# Nanobody interface with tail completion protein gp17

The target was tail completion protein gp17 from Alphaproteobacteria.

Target sequence: MNSEQGAAGALVSALVTVLREVAGLSQVSDGIPLQAGDAAAVIEAGPETDWGFKGGEGAEVRVAILVTCGGETPARARLLVERTRAAVATIGPDLAGWTLVGLTMLRSRVVREAGPKWIAVVEYRARMMRATVLG

Starting nanobody (VHH), numbered sequentially along the chain: QVQLQESGGGLVQPGGSLRLSCAASGSFFSISNMGWYRQTPGNQRELVATITSGGSTNYADSLKGRFTISRENAENTVYLQMNSLKPEDTAIYYCKYFLTLLGLPLDEYWGQGTQVTVSS

A model of the two together, with the target as the first chain:
Amino acid sequence: MNSEQGAAGALVSALVTVLREVAGLSQVSDGIPLQAGDAAAVIEAGPETDWGFKGGEGAEVRVAILVTCGGETPARARLLVERTRAAVATIGPDLAGWTLVGLTMLRSRVVREAGPKWIAVVEYRARMMRATVLG
Amino acid sequence: QVQLQESGGGLVQPGGSLRLSCAASGSFFSISNMGWYRQTPGNQRELVATITSGGSTNYADSLKGRFTISRENAENTVYLQMNSLKPEDTAIYYCKYFLTLLGLPLDEYWGQGTQVTVSS
Repeated sequence: MNSEQGAAGALVSALVTVLREVAGLSQVSDGIPLQAGDAAAVIEAGPETDWGFKGGEGAEVRVAILVTCGGETPARARLLVERTRAAVATIGPDLAGWTLVGLTMLRSRVVREAGPKWIAVVEYRARMMRATVLG
Repeated sequence: QVQLQESGGGLVQPGGSLRLSCAASGSFFSISNMGWYRQTPGNQRELVATITSGGSTNYADSLKGRFTISRENAENTVYLQMNSLKPEDTAIYYCKYFLTLLGLPLDEYWGQGTQVTVSS
């Protein structure tokens, strides 16, 4: 089905693709799954907002990548975050008809969850543009 | 996907107390924000209380300190202690789970609600 894909959808699809190549991640999902296994990565996209661009469409998308894993310390979570960031740095520039103009990490944090488990949260801002297809 | 199950509602006399519980299934509870809202027929849902992942709380002004929200991350559960109940507190109470990204809401999820009825 060939349909217009929004910037957030294009971004999430690209993130799923590259994160599935990350050593040590066992699961990658778009949105919070009913159950996340050890070393799972979850992509949560925020709303698209207009990014003031003449000559076409511009969009700004906020996205979080959540990683959960076990361990007595946060060391494994930090390692998975570094691998995740390295993979994210490889996406683009062409994303399903959108051009990724900028991708900035805004924040990274690791928090303890119940038991010997950790959640890493890595937040990005993507700026994307697409040339006007119709007049 | 997050599923929320409320419990603890029921019929209580004015001046009485109830404790609502909301169990969340799914991962990532410890970074979630949680809330309680209530709704009477013909009206929009209104805020009762929220609690952030870090434990900071916010309450609707009209409740004047009668209600207390708390959370137990080990049990994936948020609570609402309701004291000094009044007939106007009669409503369906809904649990809300939501994430934020630098202050922007991302996903939010709602429970099915639990009825609280305060009458003599």

All structures and binding outcomes here came from a predictive model, and none was measured.

## CDR3 along the Glu44 strand, and CDR1

Step 1 introduced L99F/L104I/D107E into CDR3 and gave a poorer predicted binder than the starting design. Originally, the binder's Leu99 rested against target Glu44, its Leu104 lay against target Arg62, and its Asp107 held a negative charge close to that of Glu44. The mutant could not be placed reliably on the target, so its contacts offered no explanation. The starting design remained the current lead.

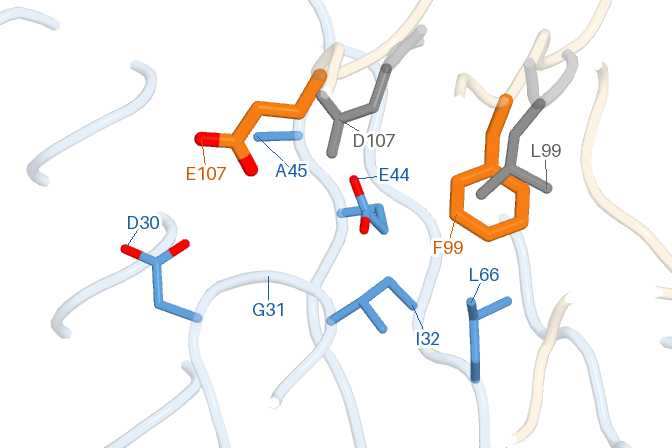
L99F and D107E near target Ile32, Glu44 and Leu66, with old side chains in gray, new ones in orange and target residues in blue. Dashes in these pictures mark polar contacts in a single prediction; the description keeps to bonds found in a majority of the models.

Step 2, L106F in CDR3, was predicted to improve binding. The leucine had only grazed target Glu44, Ala45, Gly46 and Ala64, whereas phenylalanine settled against all of them and reached Pro47 and Val63. Glycine and alanine leave a strand's surface fairly open, which probably suited a broad, flat ring. Binder Leu104 also gained contact with target Pro47, although binder Leu101 drew away from target Arg62, Val63 and Glu123. L106F was carried forward.

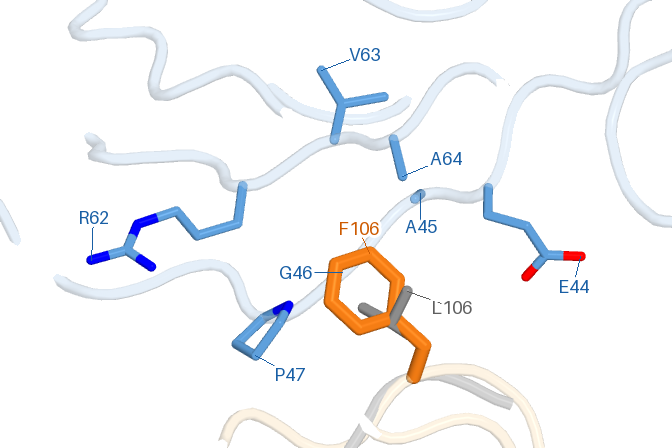
L106F beside target Glu44 to Pro47 and Arg62 to Ala64.

With S27V/I31L/D107S in step 3, the modelled interaction got stronger. In CDR1, Val27 made firm contact with target Ala36, which serine had only brushed, and Leu31 stayed against target Ile119 and Val121 but gave up Leu66. In CDR3, Ser107 formed a hydrogen bond to target Glu44. Trading charge repulsion for a hydrogen bond was a plausible source of the gain, but no variant isolated it. All three mutations entered the current lead.

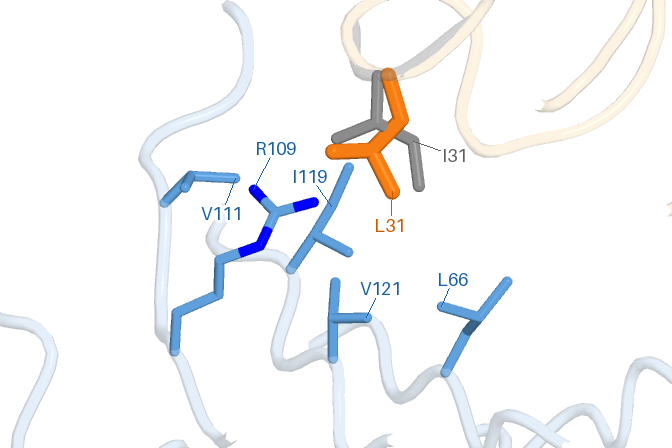
I31L among target Leu66, Val111, Ile119 and Val121.

## CDR1 and CDR3 across the target's strands

Step 4 made F28I in CDR1, and the design was predicted to bind far more weakly. Phe28 had spanned a largely hydrophobic patch formed by target Ile32, Val42, Leu66, Thr68 and Ile119. Isoleucine kept only Leu66 and Ile119, suggesting that it was too small to cover the patch. Phe28 was retained.

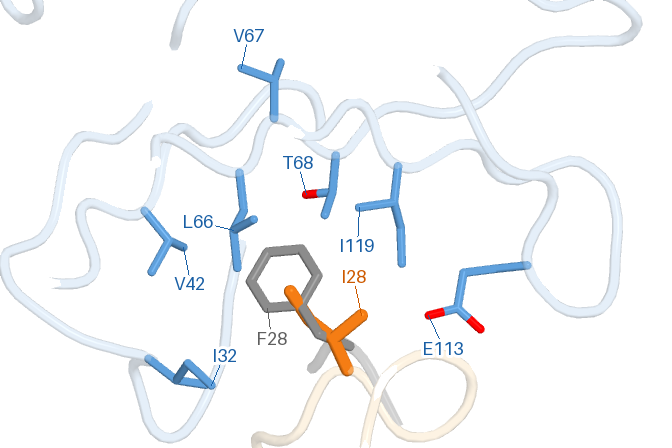
F28I with target Ile32, Val42, Leu66, Thr68 and Ile119.

Step 5, L99P in CDR3, left the nanobody much less likely to bind, by the model. Leu99 had leaned on target Glu44, and the proline variant yielded no dependable bound structure for comparison. Proline restricts the backbone and lacks an amide hydrogen, so it may have distorted the loop. The mutation was dropped.

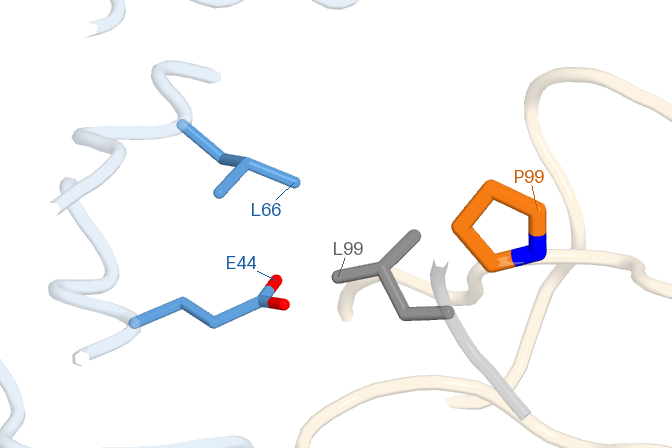
L99P near target Glu44 and Leu66.

In step 6, F28L produced a far poorer predicted binder. Leucine reached target Ile32, Leu66 and Ile119 but missed Val42 and Thr68, and binder Ser107 lost its hydrogen bond to target Glu44. As with isoleucine, hydrophobic character apparently could not make up for the ring's reach and shape. The current lead was unchanged.

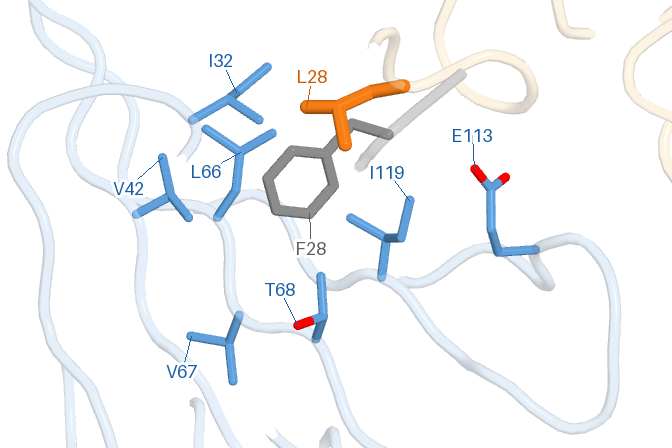
F28L with target Ile32, Val42, Leu66, Thr68 and Ile119.

Step 7 placed L104G in CDR3 and was predicted to impair binding severely. Leu104 had lain against target Pro47 and Arg62, while glycine made no lasting contact. A new backbone hydrogen bond from binder Leu102 to target Glu123 did not compensate. The likely costs were lost nonpolar contact and a more flexible loop, and Leu104 stayed.

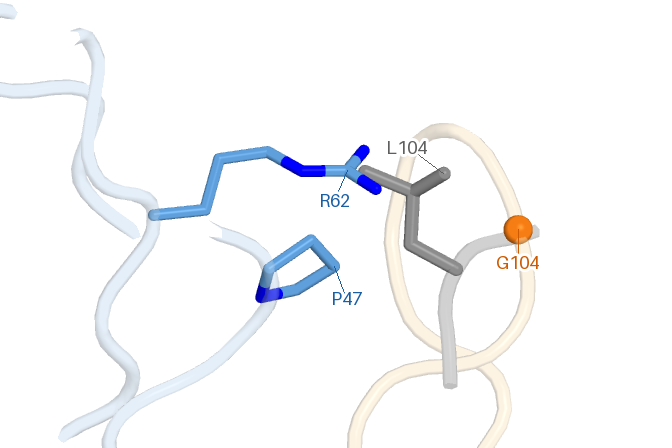
L104G next to target Pro47 and Arg62.

S30G in CDR1, step 8, weakened the modelled interaction. Ser30 had hydrogen-bonded to target Glu113 through both its backbone and its hydroxyl, and glycine preserved only the backbone interaction. Binder Phe29 gained a backbone bond to the same glutamate, but this seemed not to offset the missing hydroxyl or the added flexibility. Serine was kept.

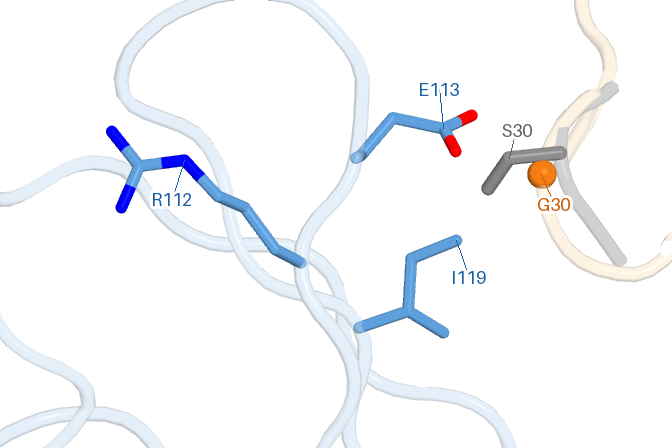
S30G near target Arg112, Glu113 and Ile119.

Step 9 combined L102N/L104F/S107Y in CDR3, and predicted binding became much weaker. Binder Leu102 had touched target Leu106, Arg107 and Glu123. Asparagine instead sat against Arg62 and Glu123, with hydrogen bonds to the Val63 backbone and, through its own backbone, to Glu123. Phe104 held target Pro47 but lost Arg62, and Tyr107 gave up the hydrogen bond to target Glu44. The binder's N-terminus also lost contacts with target Ile32 and Leu34. No single mutation could be blamed, and none was kept.

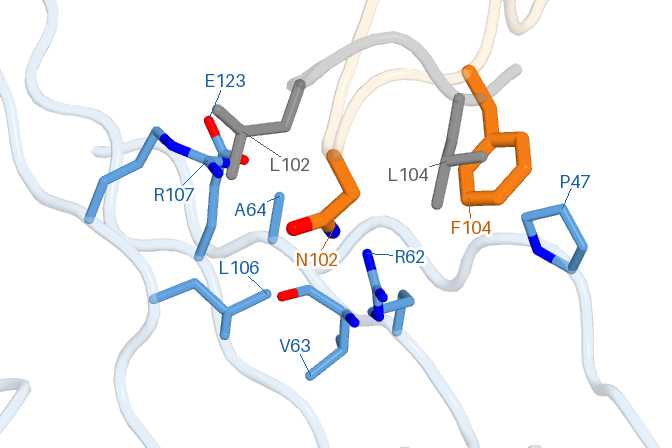
L102N and L104F among target Pro47, Arg62, Val63, Leu106, Arg107 and Glu123.

By the model, F28V in step 10 made binding far less likely. Valine, like isoleucine, touched only Leu66 and Ile119 of the target patch that phenylalanine had covered. A new contact between binder Leu101 and target Val121 did not rescue it. Every smaller aliphatic residue tried here had fared badly, which pointed to a need for the ring, and the current lead kept Phe28.

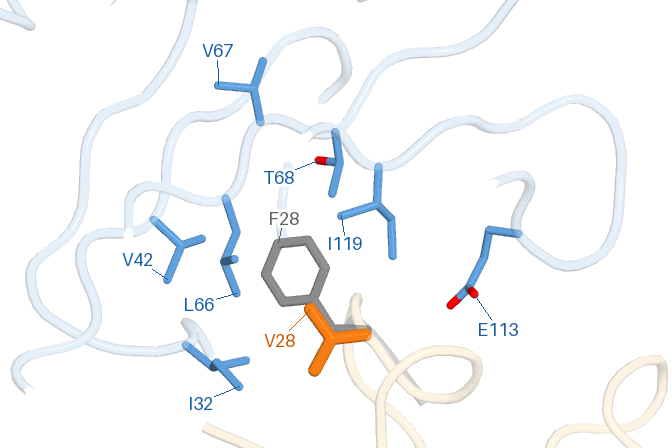
F28V with target Ile32, Val42, Leu66, Thr68 and Ile119.

## Around target Gly46, Glu113 and Glu123

Step 11 made F106Y in CDR3, and the nanobody was predicted to bind more tightly. Tyrosine covered target Glu44, Ala45, Gly46, Arg62 and Val63 as phenylalanine had, though no longer Pro47. The new hydroxyl showed no hydrogen bond to the target, so local contacts did not explain the gain.

Further away, binder Phe29 gained a backbone hydrogen bond to target Glu113, and binder Ser30 bonded to the backbone of target Arg112. Binder Gln1 exchanged a backbone bond with target Ile32 for one with Leu34, while the binder's Gln3 and Phe28 lost touch with target Leu34 and Thr68, respectively. The nanobody may have settled a little differently as a whole. Tyr106 became part of the current lead.

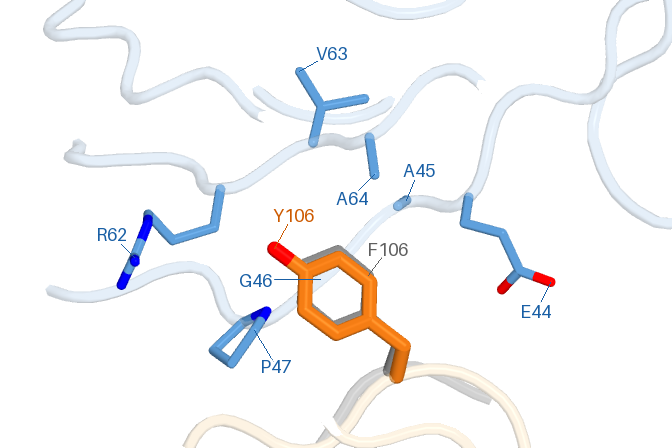
F106Y beside target Glu44 to Pro47 and Arg62 to Ala64.

Step 12, F29A in CDR1, gave a much poorer predicted binder. Position 29 met the target through a backbone hydrogen bond to Glu113, which alanine preserved. The losses lay elsewhere: binder Ser30, Leu31 and Pro105 parted from target Arg112, Val111 and Pro47, respectively, although binder Leu101 gained target Val121. The Phe29 ring may therefore have supported the shape of CDR1, and it was retained.

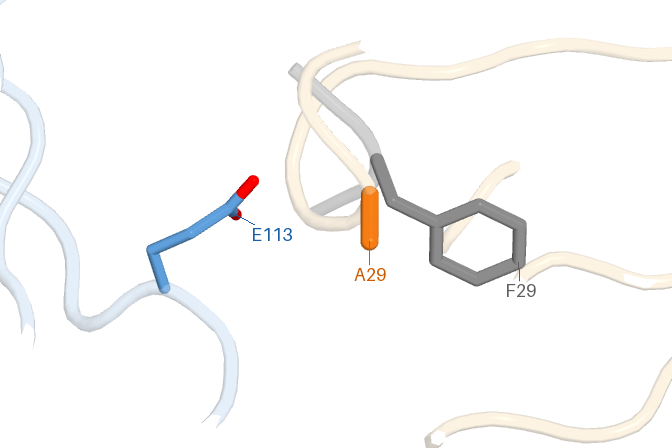
F29A next to target Glu113.

The modelled interaction got far weaker with L101Y/L102I/L104P in step 13. Leu101 had touched only target Glu123, and tyrosine added Ala64, Val121 and a backbone hydrogen bond to Arg107. Ile102 kept leucine's partners and added backbone bonds to target Arg62 and Glu123. Pro104 held target Pro47 but lost Arg62, and binder Gln1 shifted from target Pro33 and Leu34 to Ile32. Extra contacts thus did not ensure a better prediction. Proline may have strained CDR3, but the mutations were not separated, and all were discarded.

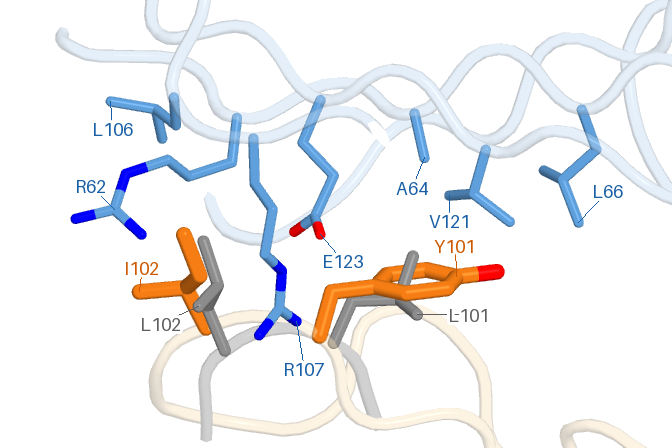
L101Y and L102I among target Arg62, Ala64, Leu106, Arg107, Val121 and Glu123.

Step 14, G26S/L104F/Y106F, was predicted to impair binding greatly. In CDR1, Gly26 had skimmed target Ile32, and serine found no stable partner. Phe104 again kept target Pro47 without Arg62, and the ring at binder position 106 retained only target Gly46. Phe106 had made broad contact when paired with Leu104, so a bulkier neighbor may have displaced it, though this was not tested alone. The current lead stood.

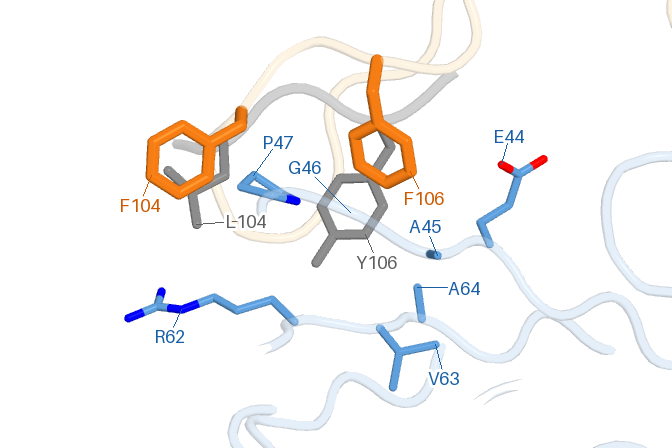
Y106F and L104F near target Glu44, Gly46, Pro47 and Arg62.

After Y106H in step 15, the design was much less likely to bind, by the model. Histidine only brushed target Ala45 and Gly46, where tyrosine had extended from Glu44 across to Arg62 and Val63. Binder Leu99 and Pro105 also lost target Glu44 and Pro47, and binder Leu102 traded target Arg107 for Arg62. A smaller, more polar ring seemed unable to seat CDR3 on this surface, and Tyr106 stayed.

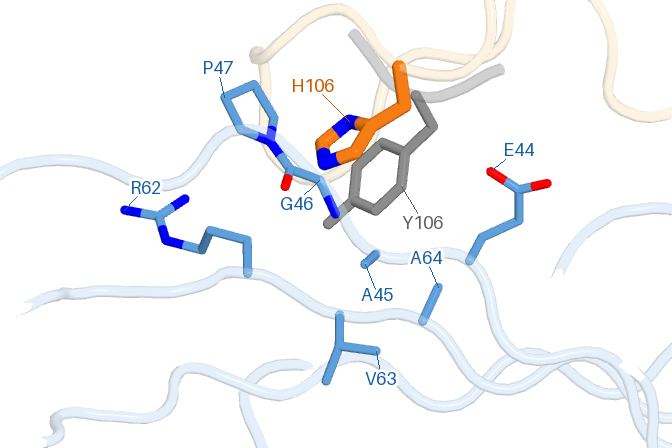
Y106H beside target Glu44 to Pro47 and Arg62 to Ala64.

Step 16 introduced L101I in CDR3, which sharply weakened the modelled interaction. Both isomers touched target Glu123. Binder Ser30 lost its bond to target Arg112 and binder Tyr109 left target Ile32, while the binder's Phe28 and Tyr106 gained target Thr68 and Ala64. These mixed changes did not account for so large a drop, although branching nearer the backbone might have altered the loop. Leu101 was kept.

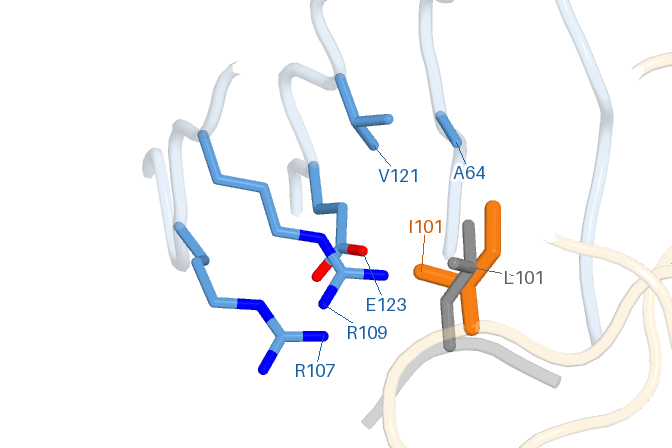
L101I near target Ala64, Arg107, Val121 and Glu123.

## The target loops at Glu113 and Ile32

S30N in step 17 left predicted binding about the same. Asparagine reproduced serine's hydrogen bonds to target Glu113 and the Arg112 backbone, and it added close contact with both residues. Together with the glycine result, this suggested that a hydrogen-bonding side chain mattered here more than extra bulk. The current lead kept Ser30.

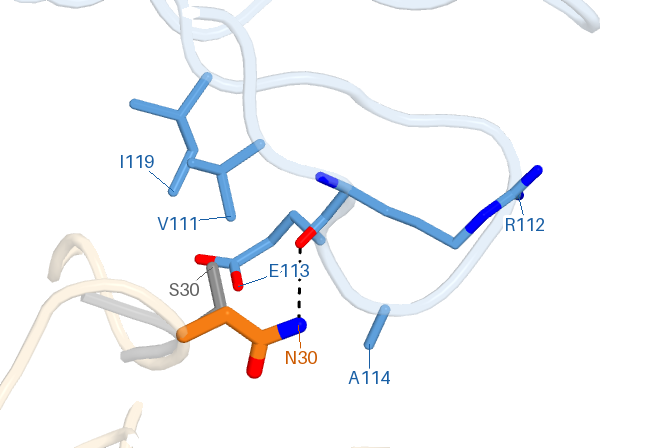
S30N with target Val111, Arg112, Glu113 and Ala114.

Step 18, Y109F in CDR3, yielded a poorer predicted binder. Tyr109 had rested on target Ile32, which phenylalanine scarcely reached, and binder Gln1 lost its backbone hydrogen bonds to target Pro33 and Leu34. The hydroxyl may have helped position the ring and the N-terminus against this loop. The mutation was not adopted.

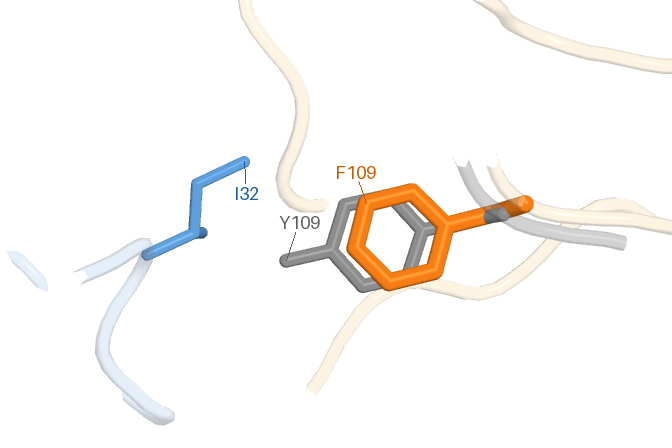
Y109F next to target Ile32.

## The whole interface

The best design was the one from step 11. It carried S27V/I31L/L106Y/D107S relative to the start and was a far better predicted binder, with a confidently modelled interface.

Final sequence: QVQLQESGGGLVQPGGSLRLSCAASGVFFSLSNMGWYRQTPGNQRELVATITSGGSTNYADSLKGRFTISRENAENTVYLQMNSLKPEDTAIYYCKYFLTLLGLPYSEYWGQGTQVTVSS

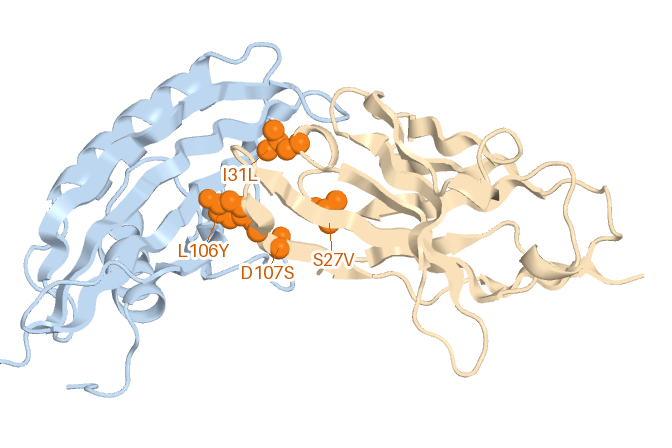
The final complex, with the target in pale blue, the binder in pale orange and side chains that differ from the start as orange spheres.

The predictions favored a large aromatic side chain in both CDR1 and CDR3. Binder Phe28 covered the hydrophobic patch of target Ile32, Val42, Leu66 and Ile119. At binder position 106, over the target strand around Ala45 and Gly46, tyrosine did best and phenylalanine came next. Leucines at binder positions 99, 101, 102 and 104 completed the CDR3 surface against target Glu44, Glu123, Leu106, Pro47 and Arg62. Every design that replaced any of them fared worse, though often with other mutations present.

Beside the target's Glu113 and Glu44, the model favored small, neutral hydrogen-bonding side chains: serine or asparagine at binder position 30, and serine at 107, whose benefit was seen only together with Val27 and Leu31. It also preferred keeping binder Phe29 and Tyr109, possibly as supports for CDR1 and the N-terminus. The predictions argued against smaller aliphatic residues at 28, alanine at 29, glycine at 30 or 104, proline at 99, isoleucine at 101, histidine at 106 and, less certainly, a negative charge facing target Glu44.